# A minibinder against a helical BORC subunit domain

The target was the BLOC-1-related complex subunit 6 C-terminal helix domain-containing protein from Prymnesiaceae. The surface covered by the starting binder ran lengthwise along helix, a strip of leucine, methionine and phenylalanine side chains edged with charges. The binder had 93 residues in three helices. All structures and binding effects here, however plausible, were computed and not measured.

Target sequence: MAVSGEAEASAALATLKQVEQSAQAIGDDVESLLSGLQTALHSVSHTSVEYMRVYSDAAANLSESVSSSVSQGRHFIEGCAKLDERMVHAERLLGQVRGLKEALTALETNLGLPVAKAE

Starting binder: LRRRFRRLARAIESSGGGDDDSAEAAAIIQEIREEIDDLLLRWQKSMLKALKQNAEENLAVAEENGDDALKKAIKKAYDKREKRVIDKFDEVL

Modelled complex:
């Protein structure tokens, strides 16, 4: 009993410690995910504000109408590049969220709990 | 979300006491899954809204200047990026 129960208790304790460590790491990653979301959204919004400011300035000066169209095309392309860069970061964060969902499934299995709905 | 993980840890620590603790742990895990999916859906919606607003602002300028080539480029760039956002979130949802 003590030897067998000790081995099972030790395995359960190790699993619980892994879960606690994973839970803390997941919590930190979710907070980083939210922060990354805010940064990515702010960067896109900031780029849009820059375009509107340039447009307003150009609209106030009739002699700059032609150069305004060229400048706005360039700013649009620059905005797209910044969005693509943020999209790469978002995709990395999405991979971490997938890992989190997988860790929850692994936890259910390790604890002998029913796995969520099977397909 | 942090509070639910703390509750989960306590439920697991007391699960050696019976089936009621196992049911609580399973319920908390399901609550965590639901919060994650809600976060993902809100995140996707926020990204799509920002993308649409940016495209609409640039399209308005292109239309005002009569720049049909730029208008087409913006629509094509928006459609490509919208699809990328939807597809990537669908891989996780």
């Amino acid at each position: 009993m003590a030897v067998s129960g000790e081995a099972e208790a030790s395995a359960a304790l190790a699993t619980l410690k892994q879960v606690e460590q994973s839970a803390q790491a997941i919590g930190d990653d979710v907070e980083s995910l939210l922060s990354g979301l805010q940064t990515a959204l702010h960067s896109v919004s900031h780029t849009s504000v820059e375009y509107m400011r340039v447009y307003s300035d150009a609209a106030a000066n009739l002699s700059e109408s032609v150069s305004s169209s060229v400048s706005q095309g360039r700013h649009f392309i620059e905005g797209c590049a910044k969005l693509d860069e943020r999209m790469v970061h978002a995709e990395r964060l999405l991979g971490q969220v997938r890992g989190l969902k997988e860790a929850l499934t692994a936890l259910e299995t390790n604890l002998g709990l029913p796995v969520a709905k099977a397909e | 979300l942090r509070r639910r993980f703390r509750r989960l840890a306590r439920a697991i620590e007391s699960s050696g006491g019976g089936d009621d603790d196992s049911a609580e742990a399973a319920a908390i895990i399901q609550e965590i899954r639901e919060e994650i999916d809600d976060l993902l859906l809100r995140w996707q919606k926020s990204m799509l809204k920002a993308l649409k607003q940016n495209a609409e602002e640039n399209l308005a300028v292109a239309e005002e200047n009569g720049d049909d080539a730029l208008k087409k480029a913006i629509k094509k760039a928006y459609d490509k990026r919208e699809k990328r956002v939807i597809d990537k979130f669908d891989e996780v949802l």

The binder's second and third helices supplied most of the interface. Each mutant was compared with the parent sequence, meaning the best design up to that point.

## Ala40, Ile57 and Gln84

The first mutant, with alanine in place of Leu40, isoleucine in place of Glu57 and glutamine in place of Arg84, was predicted to bind more weakly than the parent sequence. In the second helix, Ala40 fell short of target Val97, while Ile57 reached target Ser48 and Val49. In the third, neutral Gln84 gave up the salt bridges to target Asp84 and Glu91. The binder shifted, and the losses apparently outweighed the new packing.

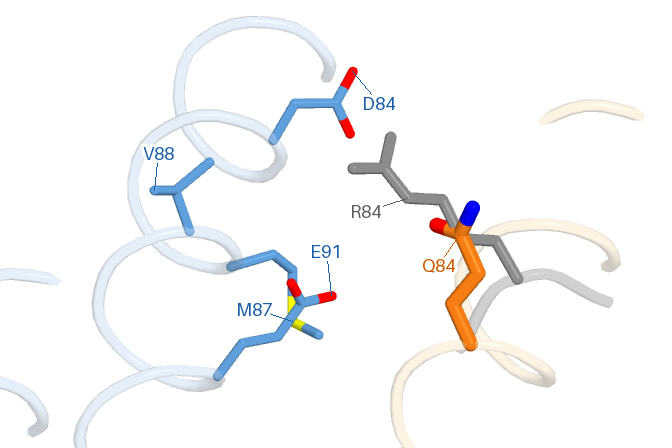
Glutamine in place of binder Arg84 near target Asp84, Met87 and Glu91, with the old side chain gray, the new one orange and target residues blue. Here and below, any dashes link polar atoms that lie close in one sampled model; some don't hold up in repeat predictions, and the text doesn't count them.

## Ala22, Val32 and Arg89

With alanine in place of Ser22, valine in place of Ile32 and arginine in place of Phe89, the binder may well hold far less tightly, by prediction. No reliable binding arrangement emerged. Binder Ile32 had rested on target Leu104 and Phe89 on target Leu94, so shortening one and charging the other plausibly undermined the hydrophobic seam.

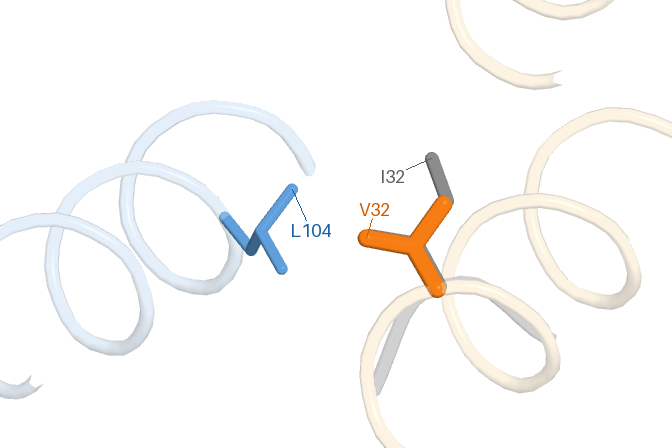
Valine in place of binder Ile32, overlaid on the earlier complex beside target Leu104.

## Ile40, Tyr84 and Tyr88

Isoleucine in place of Leu40, with tyrosine in place of both Arg84 and Lys88, compromised predicted affinity. Ile40 and Tyr88 each added contact with target Leu94, and Tyr84 offered target Glu91 a hydrogen bond instead of a salt bridge. However, the binder moved and its Val85 left target Met87, so the aromatic rings may have disturbed the seating of the third helix.

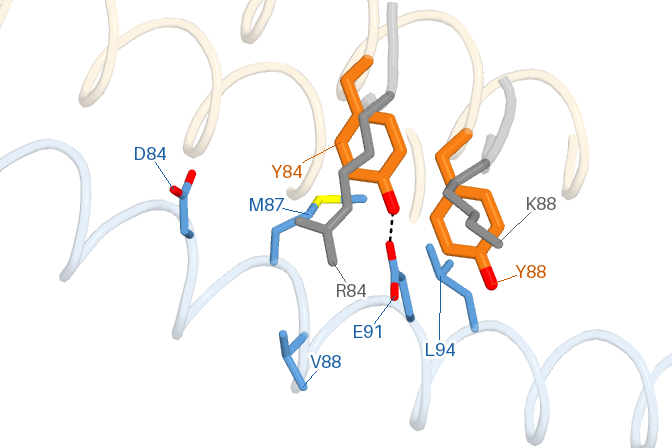
Tyrosines in place of binder Arg84 and Lys88, with target Asp84, Met87, Glu91 and Leu94.

## Lys22, Gln25 and His54

With lysine in place of Ser22, glutamine in place of Ala25 and histidine in place of Asn54, modelled binding moved upward. All three lay in the second helix. Lys22 settled against target Leu113, which serine had only grazed, while Gln25 remained marginal. Asn54 had lacked a stable partner, but His54 met target Phe76 and Gly79, where glycine's missing side chain presumably left room for a ring. The three substitutions entered the parent sequence together.

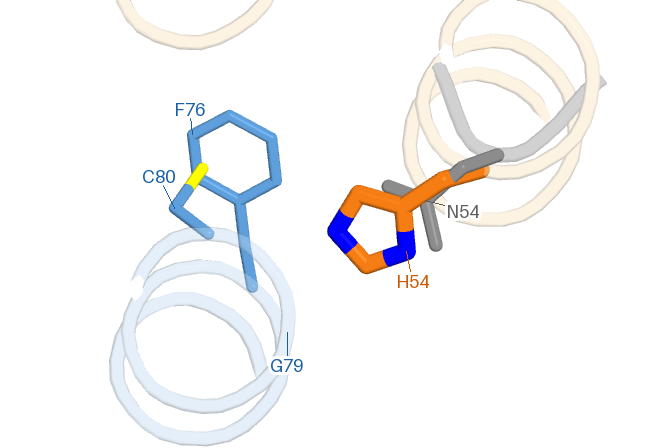
Histidine in place of binder Asn54 beside target Phe76, Gly79 and Cys80, with the old binder overlaid on the new complex.

## Glu62, Val77 and Leu92

The mutant with glutamate in place of Ala62, valine in place of Ala77 and leucine in place of Val92 had weaker computed binding. Position 62 stayed off the target, and Leu92 kept valine's contacts. Val77 lost alanine's contact with target Phe76 as the binder shifted, suggesting that a branched side chain fitted poorly there.

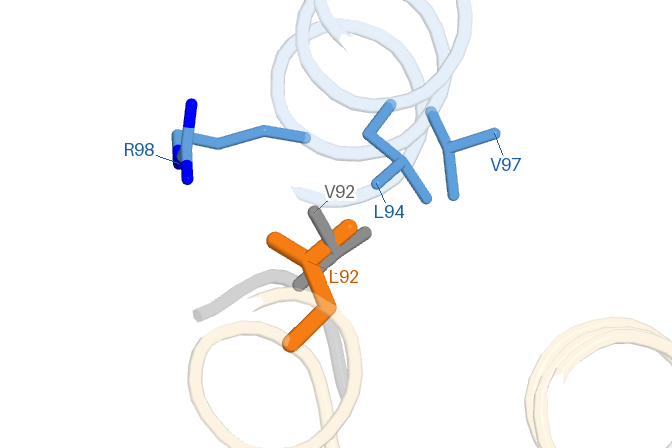
Leucine in place of binder Val92 beside target Leu94, Val97 and Arg98, with the old binder overlaid on the new complex.

## Ala43, Trp84 and Glu87

Given alanine in place of Trp43, tryptophan in place of Arg84 and glutamate in place of Asp87, the binder may well be about as tight as before, by prediction. Ala43 surrendered the packing against target Ala90, Leu93 and Leu94. Trp84 lay on target Met87 and Glu91 without a salt bridge, and binder Glu87 found no partner. Either the large ring at 43 contributed little or other changes compensated. The parent sequence was retained.

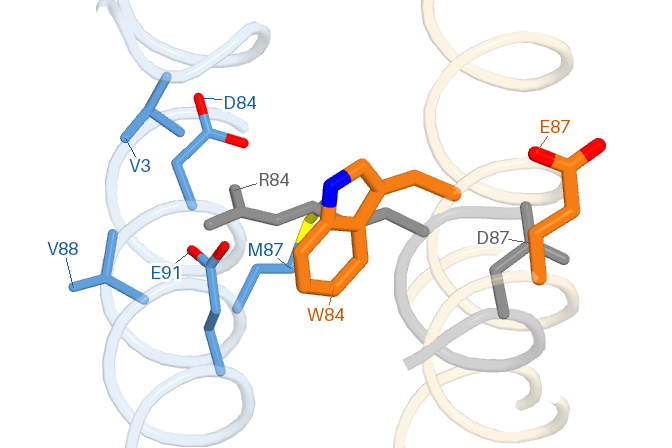
Tryptophan in place of binder Arg84 and glutamate in place of Asp87, near target Asp84, Met87 and Glu91.

## Arg9 and Phe70

Arginine in place of Ala9 and phenylalanine in place of Leu70 boosted predicted affinity. Position 9, in the first helix, had no lasting target contact either way. In the third helix, leucine had reached only target Gln72, whereas Phe70 also covered target Gly73 and Phe76. A flat ring beside a glycine and another aromatic was the likelier source of the gain, though it was not tested alone. Both substitutions were carried forward.

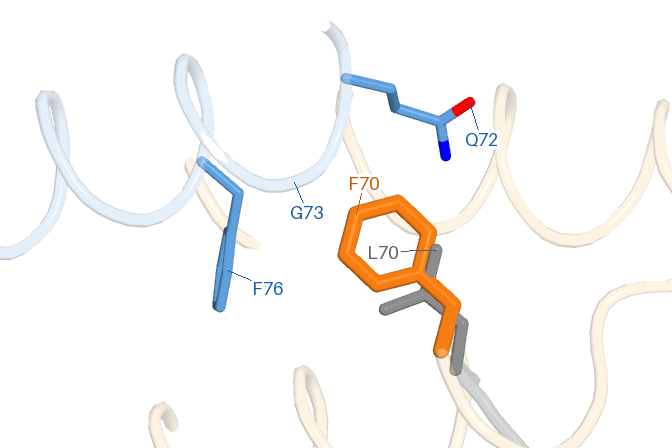
Phenylalanine in place of binder Leu70 beside target Gln72, Gly73 and Phe76, with the old binder overlaid on the new complex.

## Arg49 and Trp84

After arginine in place of Lys49 and tryptophan in place of Arg84, modelled binding moved downward. Position 49 remained outside the interface. Trp84 again traded the salt bridge with target Glu91 for packing, and binder His54 lost its hydrogen bond to the backbone of target Phe76. Since Trp84 had been tolerated earlier, its effect seemed to depend on the surrounding sequence.

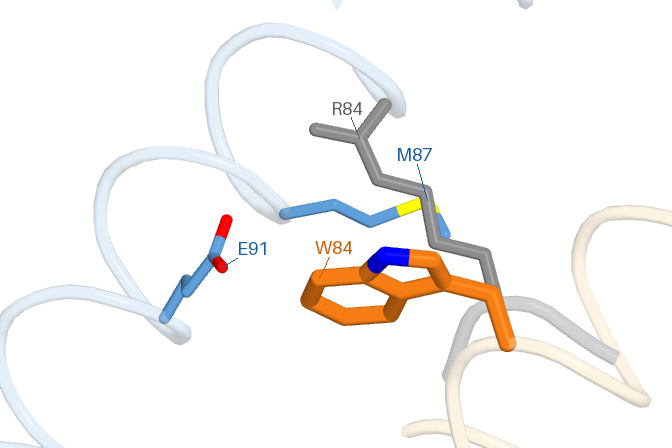
Tryptophan in place of binder Arg84, with target Met87 and Glu91.

## Thr57, Val58 and Ile84

A mutant bearing threonine in place of Glu57, valine in place of Asn58 and isoleucine in place of Arg84 was predicted to bind more weakly. Thr57 reached target Ser45 and Val58 stayed on target Phe76. Ile84 merely brushed target Met87 and could not pair with target Glu91. That loss, or the withdrawal of binder His54 from target Gly79 and Cys80, may have been responsible.

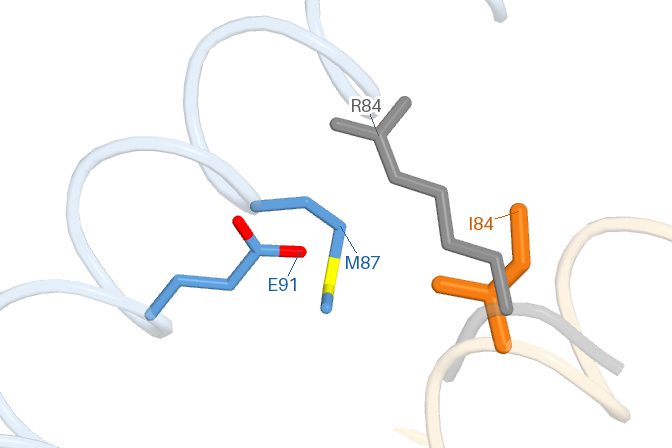
Isoleucine in place of binder Arg84, with target Met87 and Glu91.

## His33, Trp46 and Tyr67

With histidine in place of Arg33, tryptophan in place of Ser46 and tyrosine in place of Asp67, the modelled binder may well attach far less tightly. Trp46 found target Leu34 and Leu37, and Tyr67, in a loop, found target Gln72. But the shorter, largely neutral His33 lost arginine's hydrogen bond to target Thr105 and salt bridge to target Glu108, and binder His54 came away from target Phe76. The added aromatic surface evidently did not make up the difference.

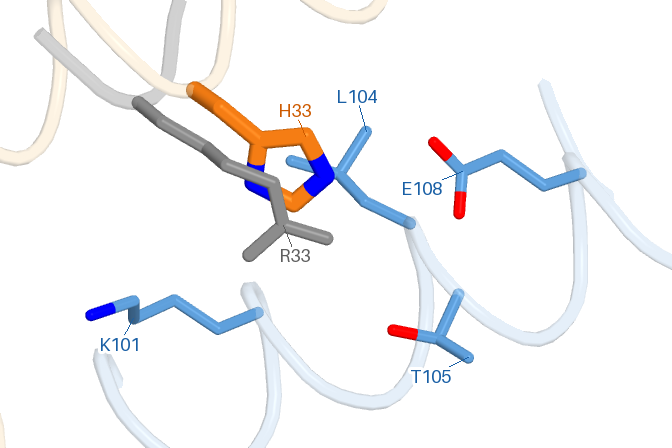
Histidine in place of binder Arg33, with target Lys101, Leu104, Thr105 and Glu108.

## Asp57, Ser81 and Lys85

Aspartate in place of Glu57, serine in place of Arg81 and lysine in place of Val85 severely compromised predicted affinity. Asp57 only skimmed the target. Ser81 lost the packing on target Cys80 and the salt bridge to target Asp84. Lys85 took over that salt bridge and still touched target Met87, but it put a charge where a compact hydrophobic group had been, probably a poor exchange.

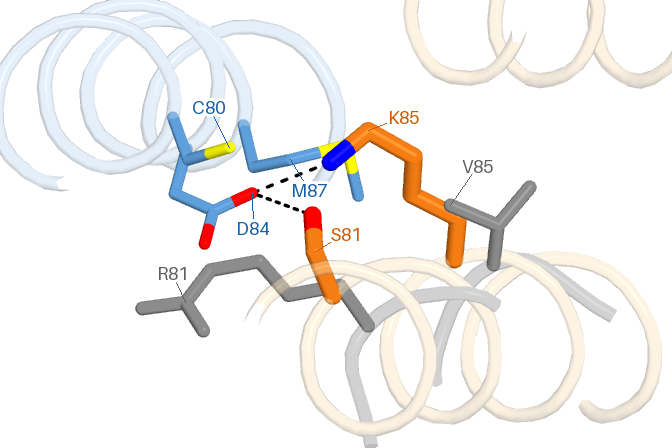
Serine in place of binder Arg81 and lysine in place of Val85, with target Cys80, Asp84 and Met87.

## His9 and Tyr57

With histidine in place of Arg9 and tyrosine in place of Glu57, computed binding moved downward. Both positions gained partners, target Leu16 for His9 and target Ser48 and Met52 for Tyr57. Meanwhile binder His54 left target Cys80 and Leu83, and binder Phe70 left target Gln72, so the new contacts may have come at the expense of more useful ones.

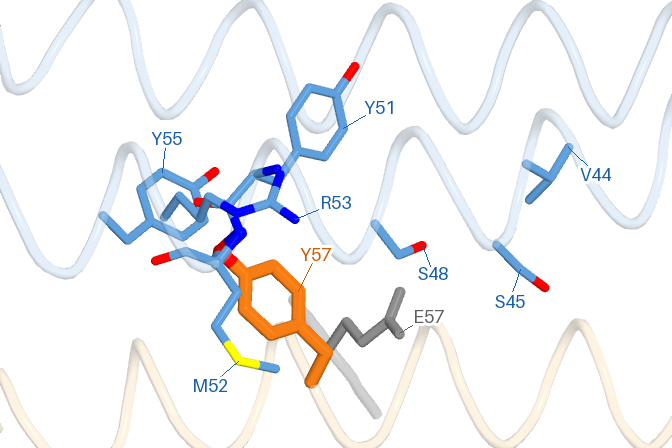
Tyrosine in place of binder Glu57, with target Ser45, Ser48, Met52 and their neighbours.

## Gly15, Arg49 and Val74

The mutant with glycine in place of Ser15, arginine in place of Lys49 and valine in place of Ile74 was expected to bind about as strongly as the parent sequence. Positions 15 and 49 stayed clear of the target, and the smaller Val74 still packed against target Phe76, although binder Phe70 slipped off target Gly73. The substitutions were not kept.

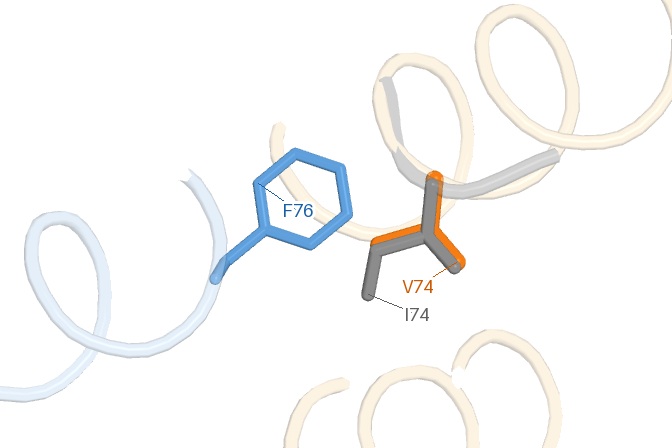
Valine in place of binder Ile74, beside target Phe76.

## Met12, Asn17 and Asn57

With methionine in place of Ile12, asparagine in place of Gly17 and asparagine in place of Glu57, the binder may well hold less tightly, according to the model. Flexible Met12 kept target Leu111 and added target Ala12, Leu13 and Leu16. Asn17 sat unengaged in a loop, and Asn57 hydrogen-bonded to target Ser45. These gains did not explain the decline, but binder His54 again lost its backbone hydrogen bond and some packing.

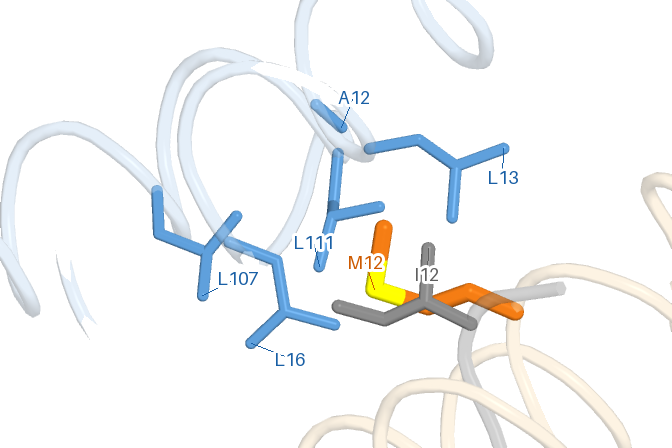
Methionine in place of binder Ile12, with target Ala12, Leu13, Leu16, Leu107 and Leu111.

## His9, Met50 and Ile61

Histidine in place of Arg9, methionine in place of Ala50 and isoleucine in place of Val61 largely spared predicted affinity. Neither His9 nor Met50 engaged the target consistently, and Ile61 rested on target Gln72 as valine had. The extra bulk apparently bought nothing, and the parent sequence stood.

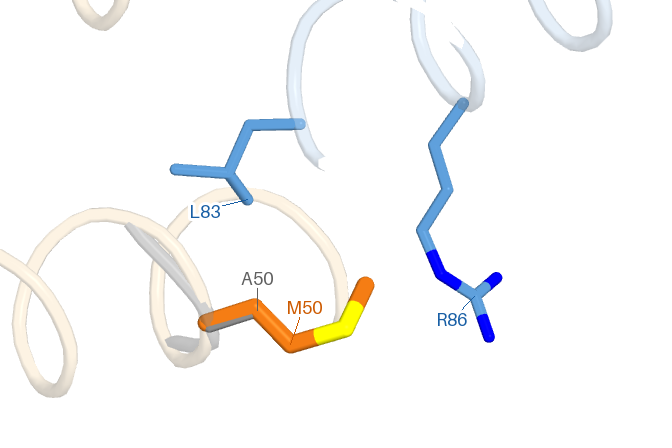
Methionine in place of binder Ala50 near target Leu83 and Arg86, with the old binder overlaid on the new complex.

## Ile39 and Ser81

Following isoleucine in place of Leu39 and serine in place of Arg81, modelled binding moved downward. Position 39 had no stable target contact in either form. Ser81 again forfeited packing on target Cys80 and the salt bridge to target Asp84, and binder His54 loosened as well. Both mutants with Ser81 fared worse, suggesting that this site needed arginine's reach and charge.

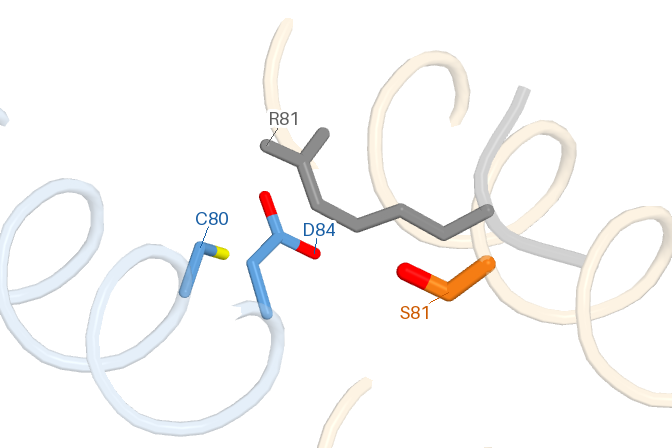
Serine in place of binder Arg81, with target Cys80 and Asp84.

## Arg22, Ala46 and Ala64

With arginine in place of Lys22, alanine in place of Ser46 and alanine in place of Glu64, predicted binding was about as strong as before. Arg22 lay against target Leu113 much as lysine had, both offering a long aliphatic stem. The alanines only grazed target Leu34 and Met52, respectively. None was adopted.

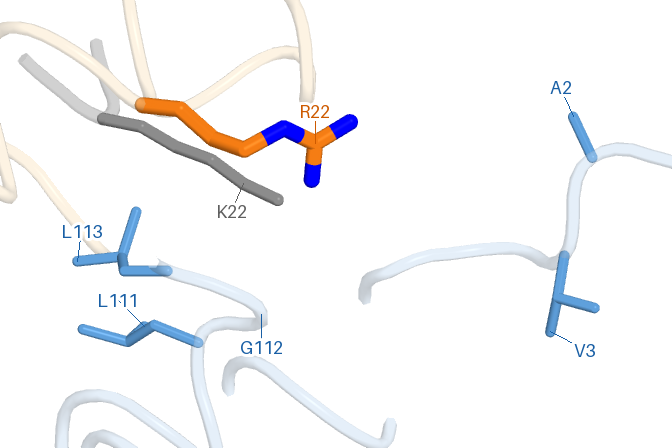
Arginine in place of binder Lys22, near target Leu111, Gly112 and Leu113.

## Arg30, Val43 and Ala53

The mutant with arginine in place of Gln30, valine in place of Trp43 and alanine in place of Gln53 may well bind more tightly, by prediction. Position 30 stayed off the target. Tryptophan had packed on target Ala90, Leu93 and Leu94; Val43 kept Leu93 and turned to target Val30, Leu33 and Leu34. Ala53 met target Leu41, where glutamine had lacked a partner. The smaller side chains plausibly let the binder's second helix nestle against this additional hydrophobic stretch, and all three substitutions were kept.

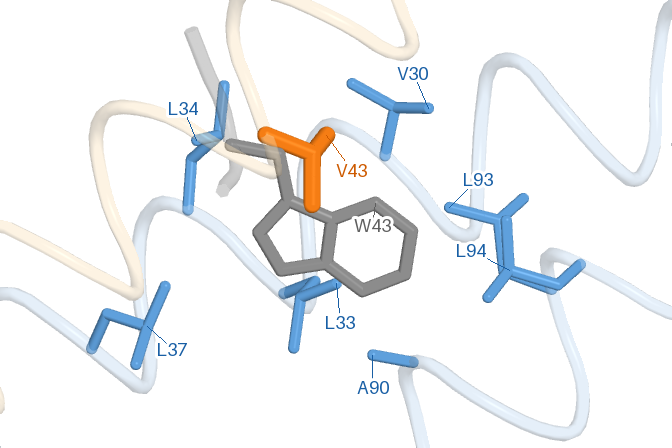
Valine in place of binder Trp43, with target Val30, Leu33, Leu34, Leu37, Ala90, Leu93 and Leu94.

## The final design

That last mutant was the best overall, with a confidently modelled interface and far better predicted binding than the start. It carried the new residues Arg9, Lys22, Gln25, Arg30, Val43, Ala53, His54 and Phe70.

Final binder: LRRRFRRLRRAIESSGGGDDDKAEQAAIIREIREEIDDLLLRVQKSMLKALKAHAEENLAVAEENGDDAFKKAIKKAYDKREKRVIDKFDEVL

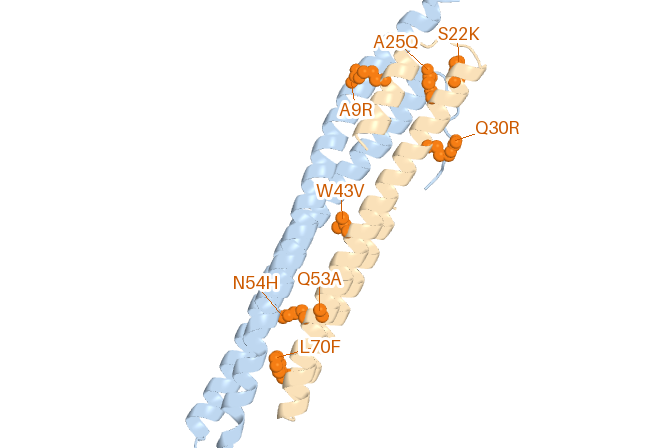
The final complex, with the target pale blue, the binder pale orange and side chains that differ from the start as orange spheres.

## What the target asked of a binder

The predictions favored a continuous hydrophobic seam: binder Ile32 on target Leu104, Leu40 and Phe89 around target Leu94, Val85 on target Met87, and compact residues at 43 and 53 facing the target's Val30 to Leu41 stretch. Around target Phe76 they favored rings at binder positions 54 and 70, with alanine at 77. Along the edges they favored long, basic side chains, with binder Arg33, Arg81 and Arg84 paired to target Glu108, Asp84 and Glu91, respectively.

Since substitutions always came in groups, individual roles remained inferences. The predictions argued against putting charge into the seam, shortening those arginines, or replacing binder Glu57, a change found only in weaker mutants. Above all, new contacts elsewhere repeatedly failed to improve predicted binding when binder His54 was loosened from its seat on the target.